# Mutating a minibinder against ribonuclease HI

A glutamate on a helix of the target, bacterial ribonuclease HI, stands out in this site because it meets both basic and aromatic side chains of the starting minibinder.

Target sequence: MSTQQTHTIYIGISSTQEQSALALVIYDEDGLKVRDYVIDLDKPVNNTELEMIALIEGLEYALDDDEIVMRSDFCVRGFNEWLDNWKRKGWRKADNKPVAYRDYWQIVEKLRSAKYIKVRRAERCCPQIDEAYALAKPIHHH

Starting binder: SPKVNGVSVEFKALFTAIVLYFYKHDRDPELFRQVARGYAEVRRDPSGEDELDARLSRIYARLLAQ

Here is the predicted structure of the unmutated complex.
Amino acid sequence: MSTQQTHTIYIGISSTQEQSALALVIYDEDGLKVRDYVIDLDKPVNNTELEMIALIEGLEYALDDDEIVMRSDFCVRGFNEWLDNWKRKGWRKADNKPVAYRDYWQIVEKLRSAKYIKVRRAERCCPQIDEAYALAKPIHHH
Amino acid sequence: SPKVNGVSVEFKALFTAIVLYFYKHDRDPELFRQVARGYAEVRRDPSGEDELDARLSRIYARLLAQ
Repeated sequence: MSTQQTHTIYIGISSTQEQSALALVIYDEDGLKVRDYVIDLDKPVNNTELEMIALIEGLEYALDDDEIVMRSDFCVRGFNEWLDNWKRKGWRKADNKPVAYRDYWQIVEKLRSAKYIKVRRAERCCPQIDEAYALAKPIHHH
Repeated sequence: SPKVNGVSVEFKALFTAIVLYFYKHDRDPELFRQVARGYAEVRRDPSGEDELDARLSRIYARLLAQ
């Protein structure tokens, strides 16, 4: 039995003309920040793809009973509402084209199968996700 | 090698290859659960990276030999 506290993982993203970045800001059950970090991709990536990459990073970090908090409706609904049906239908839409971001969703499905992790949409007023979005913004010169 | 999220790029690539292997072959789900949980523990405490990398390398080599 694990004695580790549950973590809440807040995801923020930022894209500029030159690069994209994602951030994870992580709090424990007592409301203390235990870690944050940023991943720079060195090139721009559209927001939905960046959100998928960030979801995967959160799932790789998370242990059972952890919660990932995102603003992305696509990621949250995909994880909670659409993923099982996509897998059952062979990752294809009604027109037999692959579902959008299929390769990312296949990784997400596998990671979800291994652990019990919650993913939810951020509330309208969520200072911790504001912190994650601010952290993802480029503030350094290269 | 450079690190990403507290682990080396090579170790993350190994983990990703293992995830894809288990996705494609869809067997031994308990082993995969152990692998995924171990990786998460190293992401939280990277002091265990070398030991886990050695173990996952052996697991992956055995999987590929099947």

All structures and binding changes here are computed by a predictive model, not measured. Residues belong to the binder unless marked as the target's.

## Val19 to Ile

Val19, in helix 1, rests against target Lys110. Is binding worse or better with Ile?

Prediction: Neither; it is about unchanged. Ile also reaches target Ile107 and Leu111, but these contacts bring no clear gain, and Val stays.

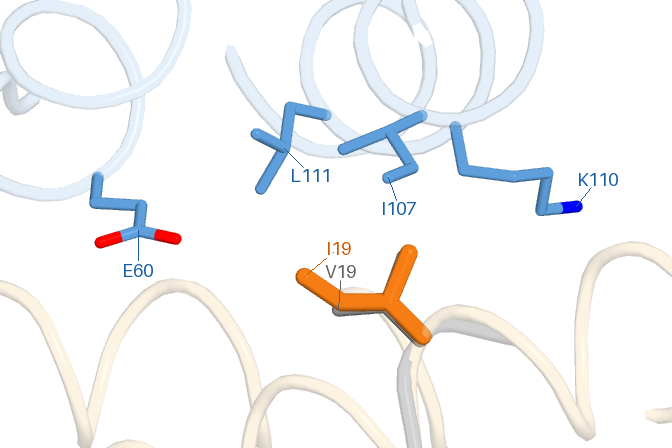
Val19 to Ile, with the old side chain gray, the new one orange, and target residues including Ile107, Lys110 and Leu111 blue. Each close-up shows one of several predicted models, with close polar atoms joined by dashes; the text counts only contacts that most of the models share.

## Ala36 to Lys, Arg43 to Glu, Arg44 to Tyr

In helix 2, Ala36 grazes target Ala114 and Lys115. Arg43 forms salt bridges with target Glu57 and Glu60, and Arg44 with target Asp66. In what direction, if any, would these mutations move binding?

Prediction: Sharply downward, with no reliable pose. Removing positive charges and placing Glu beside acidic residues probably hurts, though the mutant cannot separate these effects.

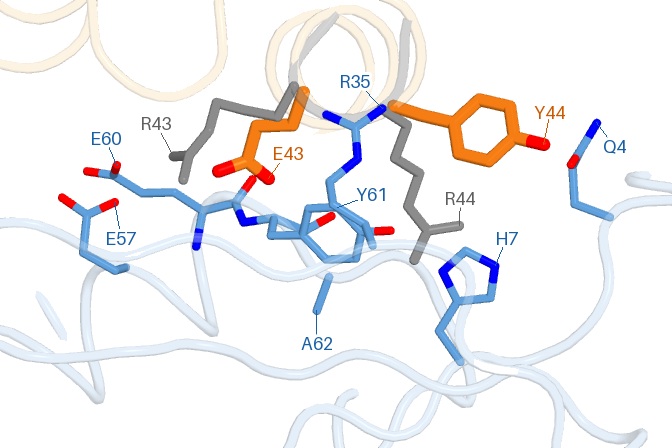
Arg43 to Glu and Arg44 to Tyr, overlaid on the earlier pose near target Glu57, Glu60 and Tyr61.

## Ala36 to Val, Arg44 to Ile

Ala36 makes only glancing contact, while Arg44 supplements its salt bridge by lying against target His7, Tyr61 and Leu63. Is there any binding benefit from this pair?

Prediction: None. It is a large liability. Val36 presses against target Leu111, Ala114 and Lys115, but Ile44 loses target His7 and Asp66. Crowding, lost charge or both could be responsible.

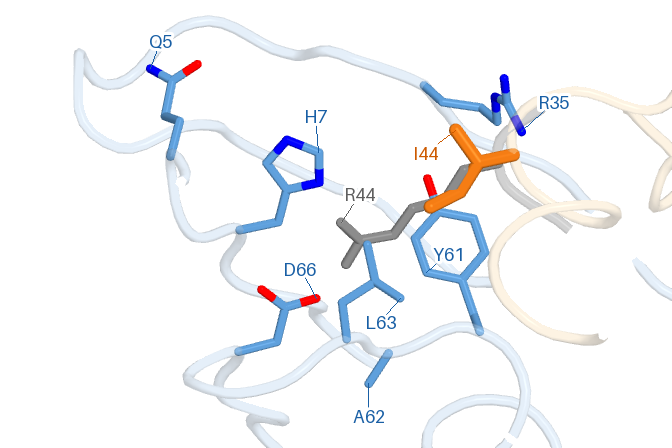
Arg44 to Ile near target His7, Tyr61, Leu63 and Asp66.

## Ala36 to Phe

Here Ala36, just within reach of target Ala114 and Lys115, changes alone. Is the Phe mutant a stronger or weaker binder than the running best?

Prediction: Far weaker, and the model cannot place it confidently. A ring probably needs more room than this gap offers.

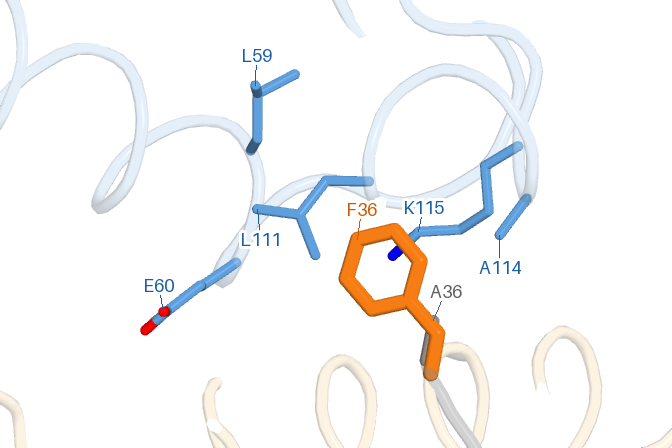
Ala36 to Phe beside target Leu111, Ala114 and Lys115.

## Arg44 to Asp

Arg44 pairs with target Asp66 and hydrogen-bonds to the backbone of target Tyr61. Is binding worse or better with Asp?

Prediction: Far worse, with no dependable pose. The short, negative side chain likely forfeits arginine's packing and repels target Asp66.

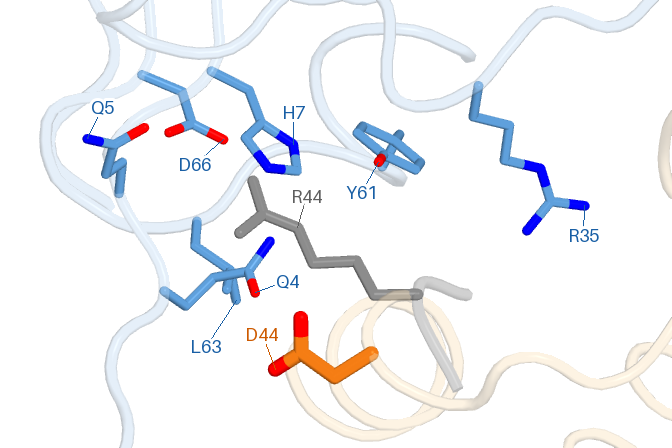
Arg44 to Asp near target His7, Tyr61 and Asp66.

## Asn5 to Val

Asn5, in a loop, lies against target strand residues Tyr37 and Ile39 and hydrogen-bonds to target Glu57. Which way, if any, would Val move binding?

Prediction: Upward, making this the running best. Val keeps the packing without the hydrogen bond, which perhaps does not repay the cost of stripping water from asparagine's amide.

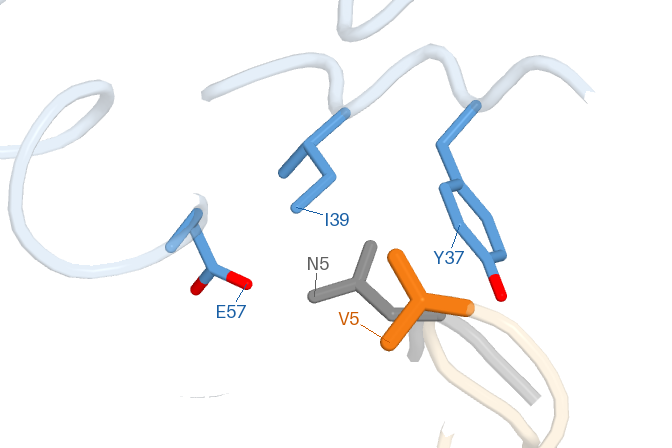
Asn5 to Val beside target Tyr37, Ile39 and Glu57.

## Tyr39 to Met

Tyr39, in helix 2, leans on target Glu60, the glutamate introduced above. Does Met bring any binding benefit?

Prediction: No, it carries a heavy cost. Met scarcely reaches that glutamate, the pose shifts, and Val5 loses its packing. The ring may help seat the binder in a way a flexible chain cannot.

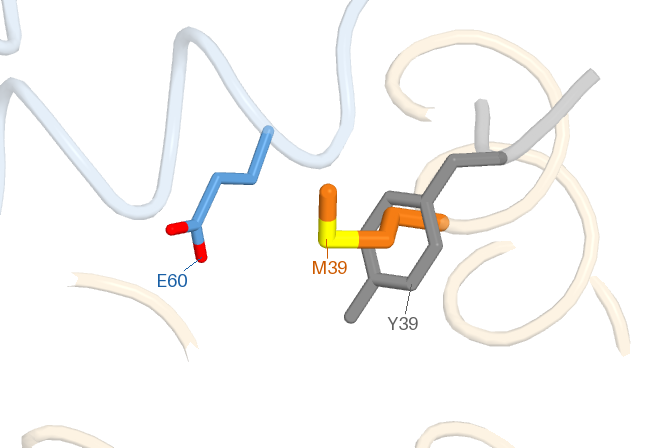
Tyr39 to Met beside target Glu60.

## Val5 to Gly, Asp50 to Arg

Val5 contacts target Tyr37 and Ile39, while Asp50, in helix 3, has no lasting target contact. Is this mutant stronger or weaker than the running best?

Prediction: Stronger, and both mutations carry forward. Gly5 only brushes target Arg35 and Tyr37, and Arg50 finds no steady partner, so the contacts do not explain the gain. Loop flexibility or a more positive overall charge might contribute.

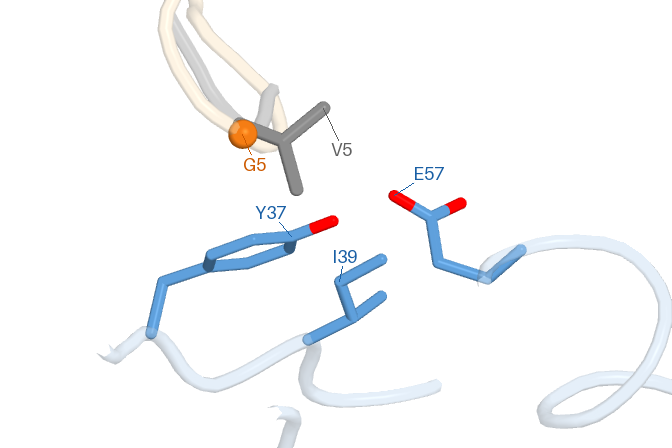
Val5 to Gly near target Tyr37, Ile39 and Glu57.

## Phe22 to Glu, Ala40 to Trp

Phe22, in helix 1, skims target Lys110, and Ala40, in helix 2, sits against target Leu63. Is binding worse or better with these mutations?

Prediction: Far worse. Glu22 still only skims the lysine. Trp40 meets target Glu60, Ala114 and Lys115, while the binder's Arg33 and Arg37 lose packing. The bulky ring may displace its neighbors, but Glu22 could share the blame.

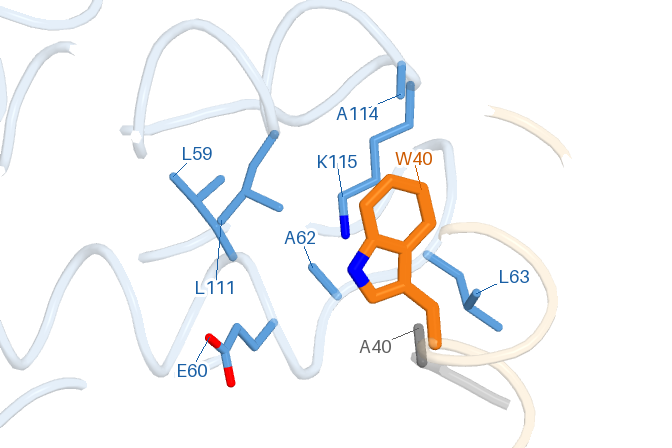
Ala40 to Trp among target Glu60, Leu63, Ala114 and Lys115.

## Val19 to Ile, Phe32 to Leu

Val19 touches target Lys110, and Phe32, in helix 2, touches target Lys110 and Ala114. In what direction, if any, would this pair move binding?

Prediction: It stays roughly put, and neither mutation is kept. Ile19 again adds target Ile107 and Leu111, while Leu32 retains only target Ala114. Both positions seem to tolerate modest hydrophobic swaps.

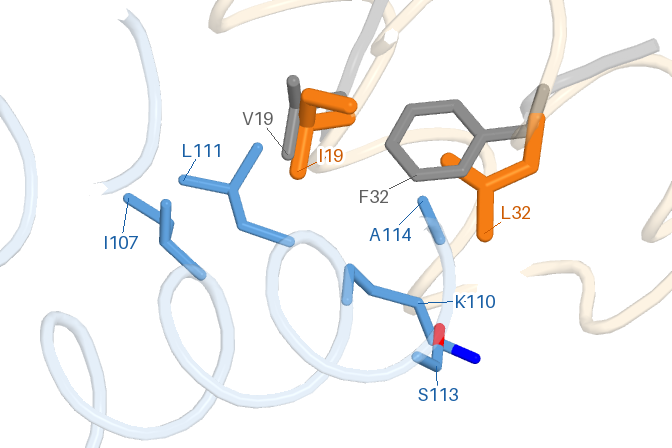
Val19 to Ile and Phe32 to Leu near target Ile107, Lys110 and Ala114.

## Val19 to Trp

Val19 still rests on target Lys110. Is there any binding benefit from Trp?

Prediction: None; the penalty is large. Trp contacts target Ile107, which the binder's Leu20 loses, and Tyr23 parts from target Trp91 and Lys110. A space that accepts Ile is apparently too tight for Trp.

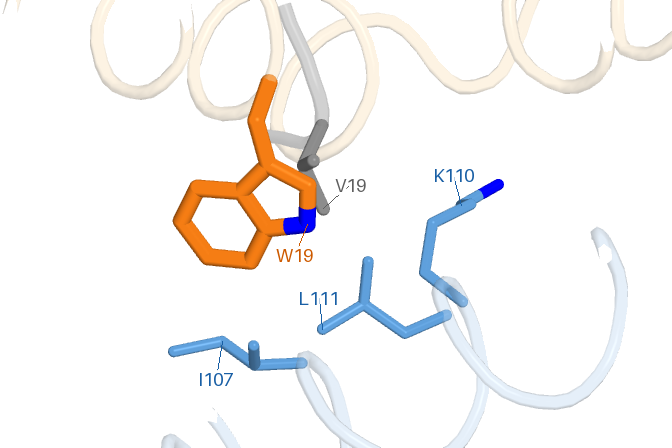
Val19 to Trp beside target Ile107, Lys110 and Leu111.

## Tyr23 to Val, Tyr39 to Phe, Arg43 to Lys

Tyr23, in helix 1, hydrogen-bonds to target Trp91 and Gln106. Tyr39 lies on target Glu60, and Arg43 bridges target Glu57 and Glu60. Is this mutant a stronger or weaker binder than the running best?

Prediction: Stronger, and it becomes the running best. Val23 packs against target Gln106 and Lys110, Phe39 keeps target Glu60, and Lys43 keeps target Glu57. The binder's Asp26 gains a salt bridge to target Lys87, and Val19 and Phe22 gain packing. Helix 1 may settle more snugly, though no single mutation can take credit.

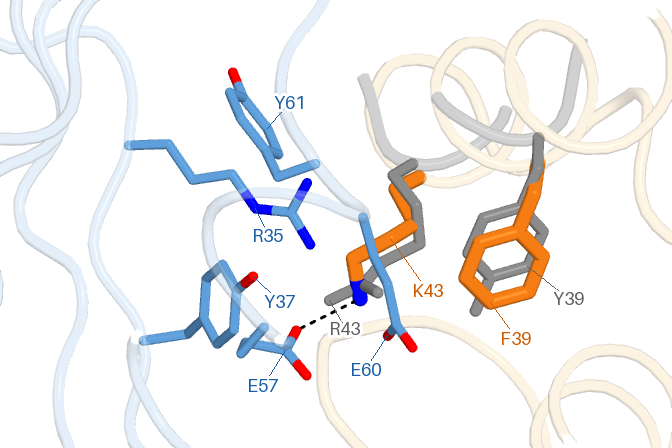
Arg43 to Lys and Tyr39 to Phe near target Glu57 and Glu60.

## Leu20 to Ile, Lys43 to Arg, Tyr60 to Met

Leu20, in helix 1, contacts target Ile107, and Lys43 pairs with target Glu57. The binder's Tyr60, in helix 3, has no steady target partner. Is binding worse or better with these mutations?

Prediction: Worse. Ile20 hardly reaches target Ile107, and Met60 stays unengaged. Arg43 regains target Tyr37 and Tyr61 but lies near the positive target Arg35. Looser packing or repulsion could explain the decline.

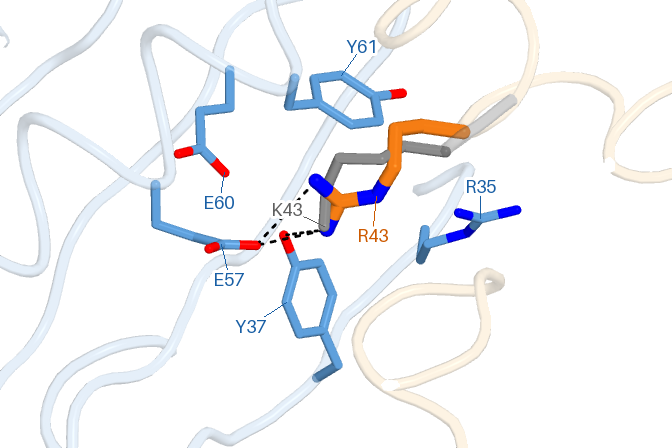
Lys43 to Arg near target Arg35, Tyr37, Glu57 and Tyr61.

## Lys12 to Asn, Val23 to Tyr, Arg33 to His

In helix 1, Lys12 pairs with target Glu60, and Val23 meets target Gln106 and Lys110. Arg33, in helix 2, touches target Ala114. Which way, if any, would these mutations move binding?

Prediction: Downward. Tyr23 recovers its hydrogen bonds, and His33 bonds to the backbone of target Ala114. However, Asn12 cannot form a salt bridge, and Asp26 loses target Lys87. The lost charge pairs may outweigh the gains.

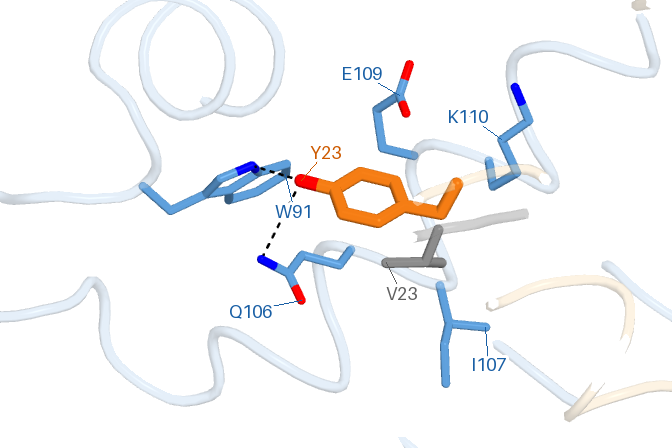
Val23 to Tyr beside target Trp91, Gln106 and Lys110.

## Phe22 to Arg, Phe39 to Val

Phe22 now rests on target Lys110, and Phe39 on target Glu60. Does replacing both rings bring any binding benefit?

Prediction: No, it is a major liability. The pose shifts, Arg22 has no stable contact, and Val39 only grazes the glutamate. The resemblance to Met39 suggests that this position needs a ring, although Arg22 may also hurt.

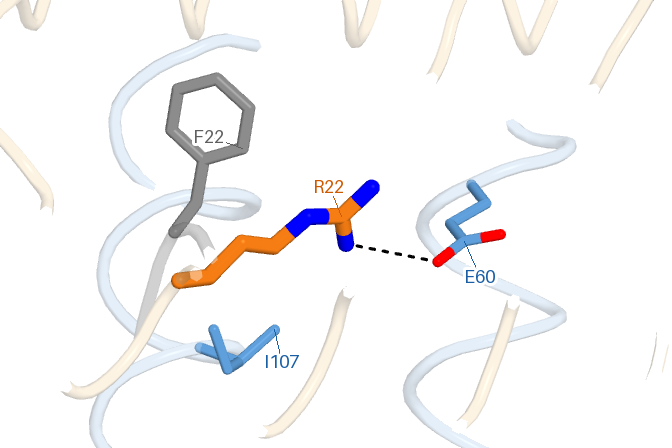
Phe22 to Arg, with the old binder overlaid on the new pose and target Glu60 and Ile107 drawn.

## Phe32 to Met

Phe32 lies across target Lys110, Leu111 and Ala114. Is the Met mutant stronger or weaker than the running best?

Prediction: Neither; it is about on par, and Phe stays. Met keeps only target Lys110, suggesting, as Leu does, that this ring is dispensable.

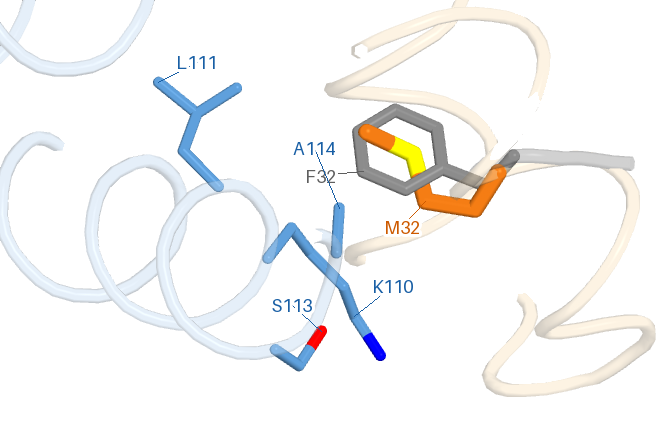
Phe32 to Met near target Lys110, Leu111 and Ala114.

## What this target wants from a binder

The overall best design carries Gly5, Val23, Phe39, Lys43 and Arg50. It is predicted to bind far better than the start, with a confidently modelled interface.

Final binder: SPKVGGVSVEFKALFTAIVLYFVKHDRDPELFRQVARGFAEVKRDPSGERELDARLSRIYARLLAQ

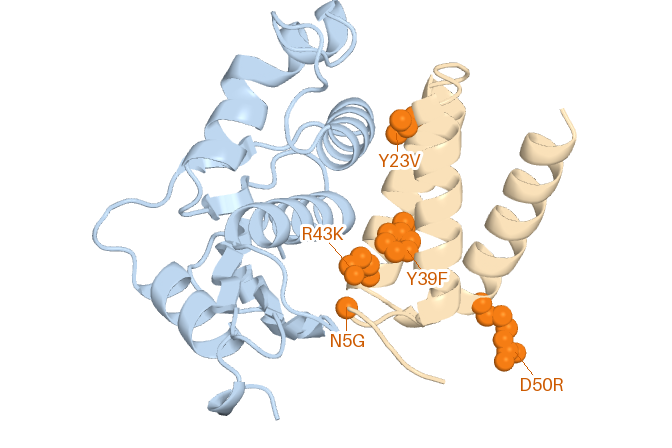
The final complex, with the target pale blue, the binder pale orange and side chains that differ from the start as orange spheres.

The predictions favor positive side chains facing the target's acids: Lys12 at target Glu60, Lys43 at target Glu57 and, most clearly, Arg44 at target Asp66. They also favor an aromatic ring at binder position 39. Hydrophobic Phe15, Val19, Leu20, Phe22 and Val23 cover the target helix around Ile107, while Asp26 pairs with target Lys87 and Lys110.

Binder position 5 needs no polar side chain, and position 32 accepts other hydrophobic residues. The models disfavor bulky rings at 19 and 36, an acid at 44 and loss of the ring at 39. Bulk at 40 and an acid at 43 also look risky, though both appear only alongside other mutations.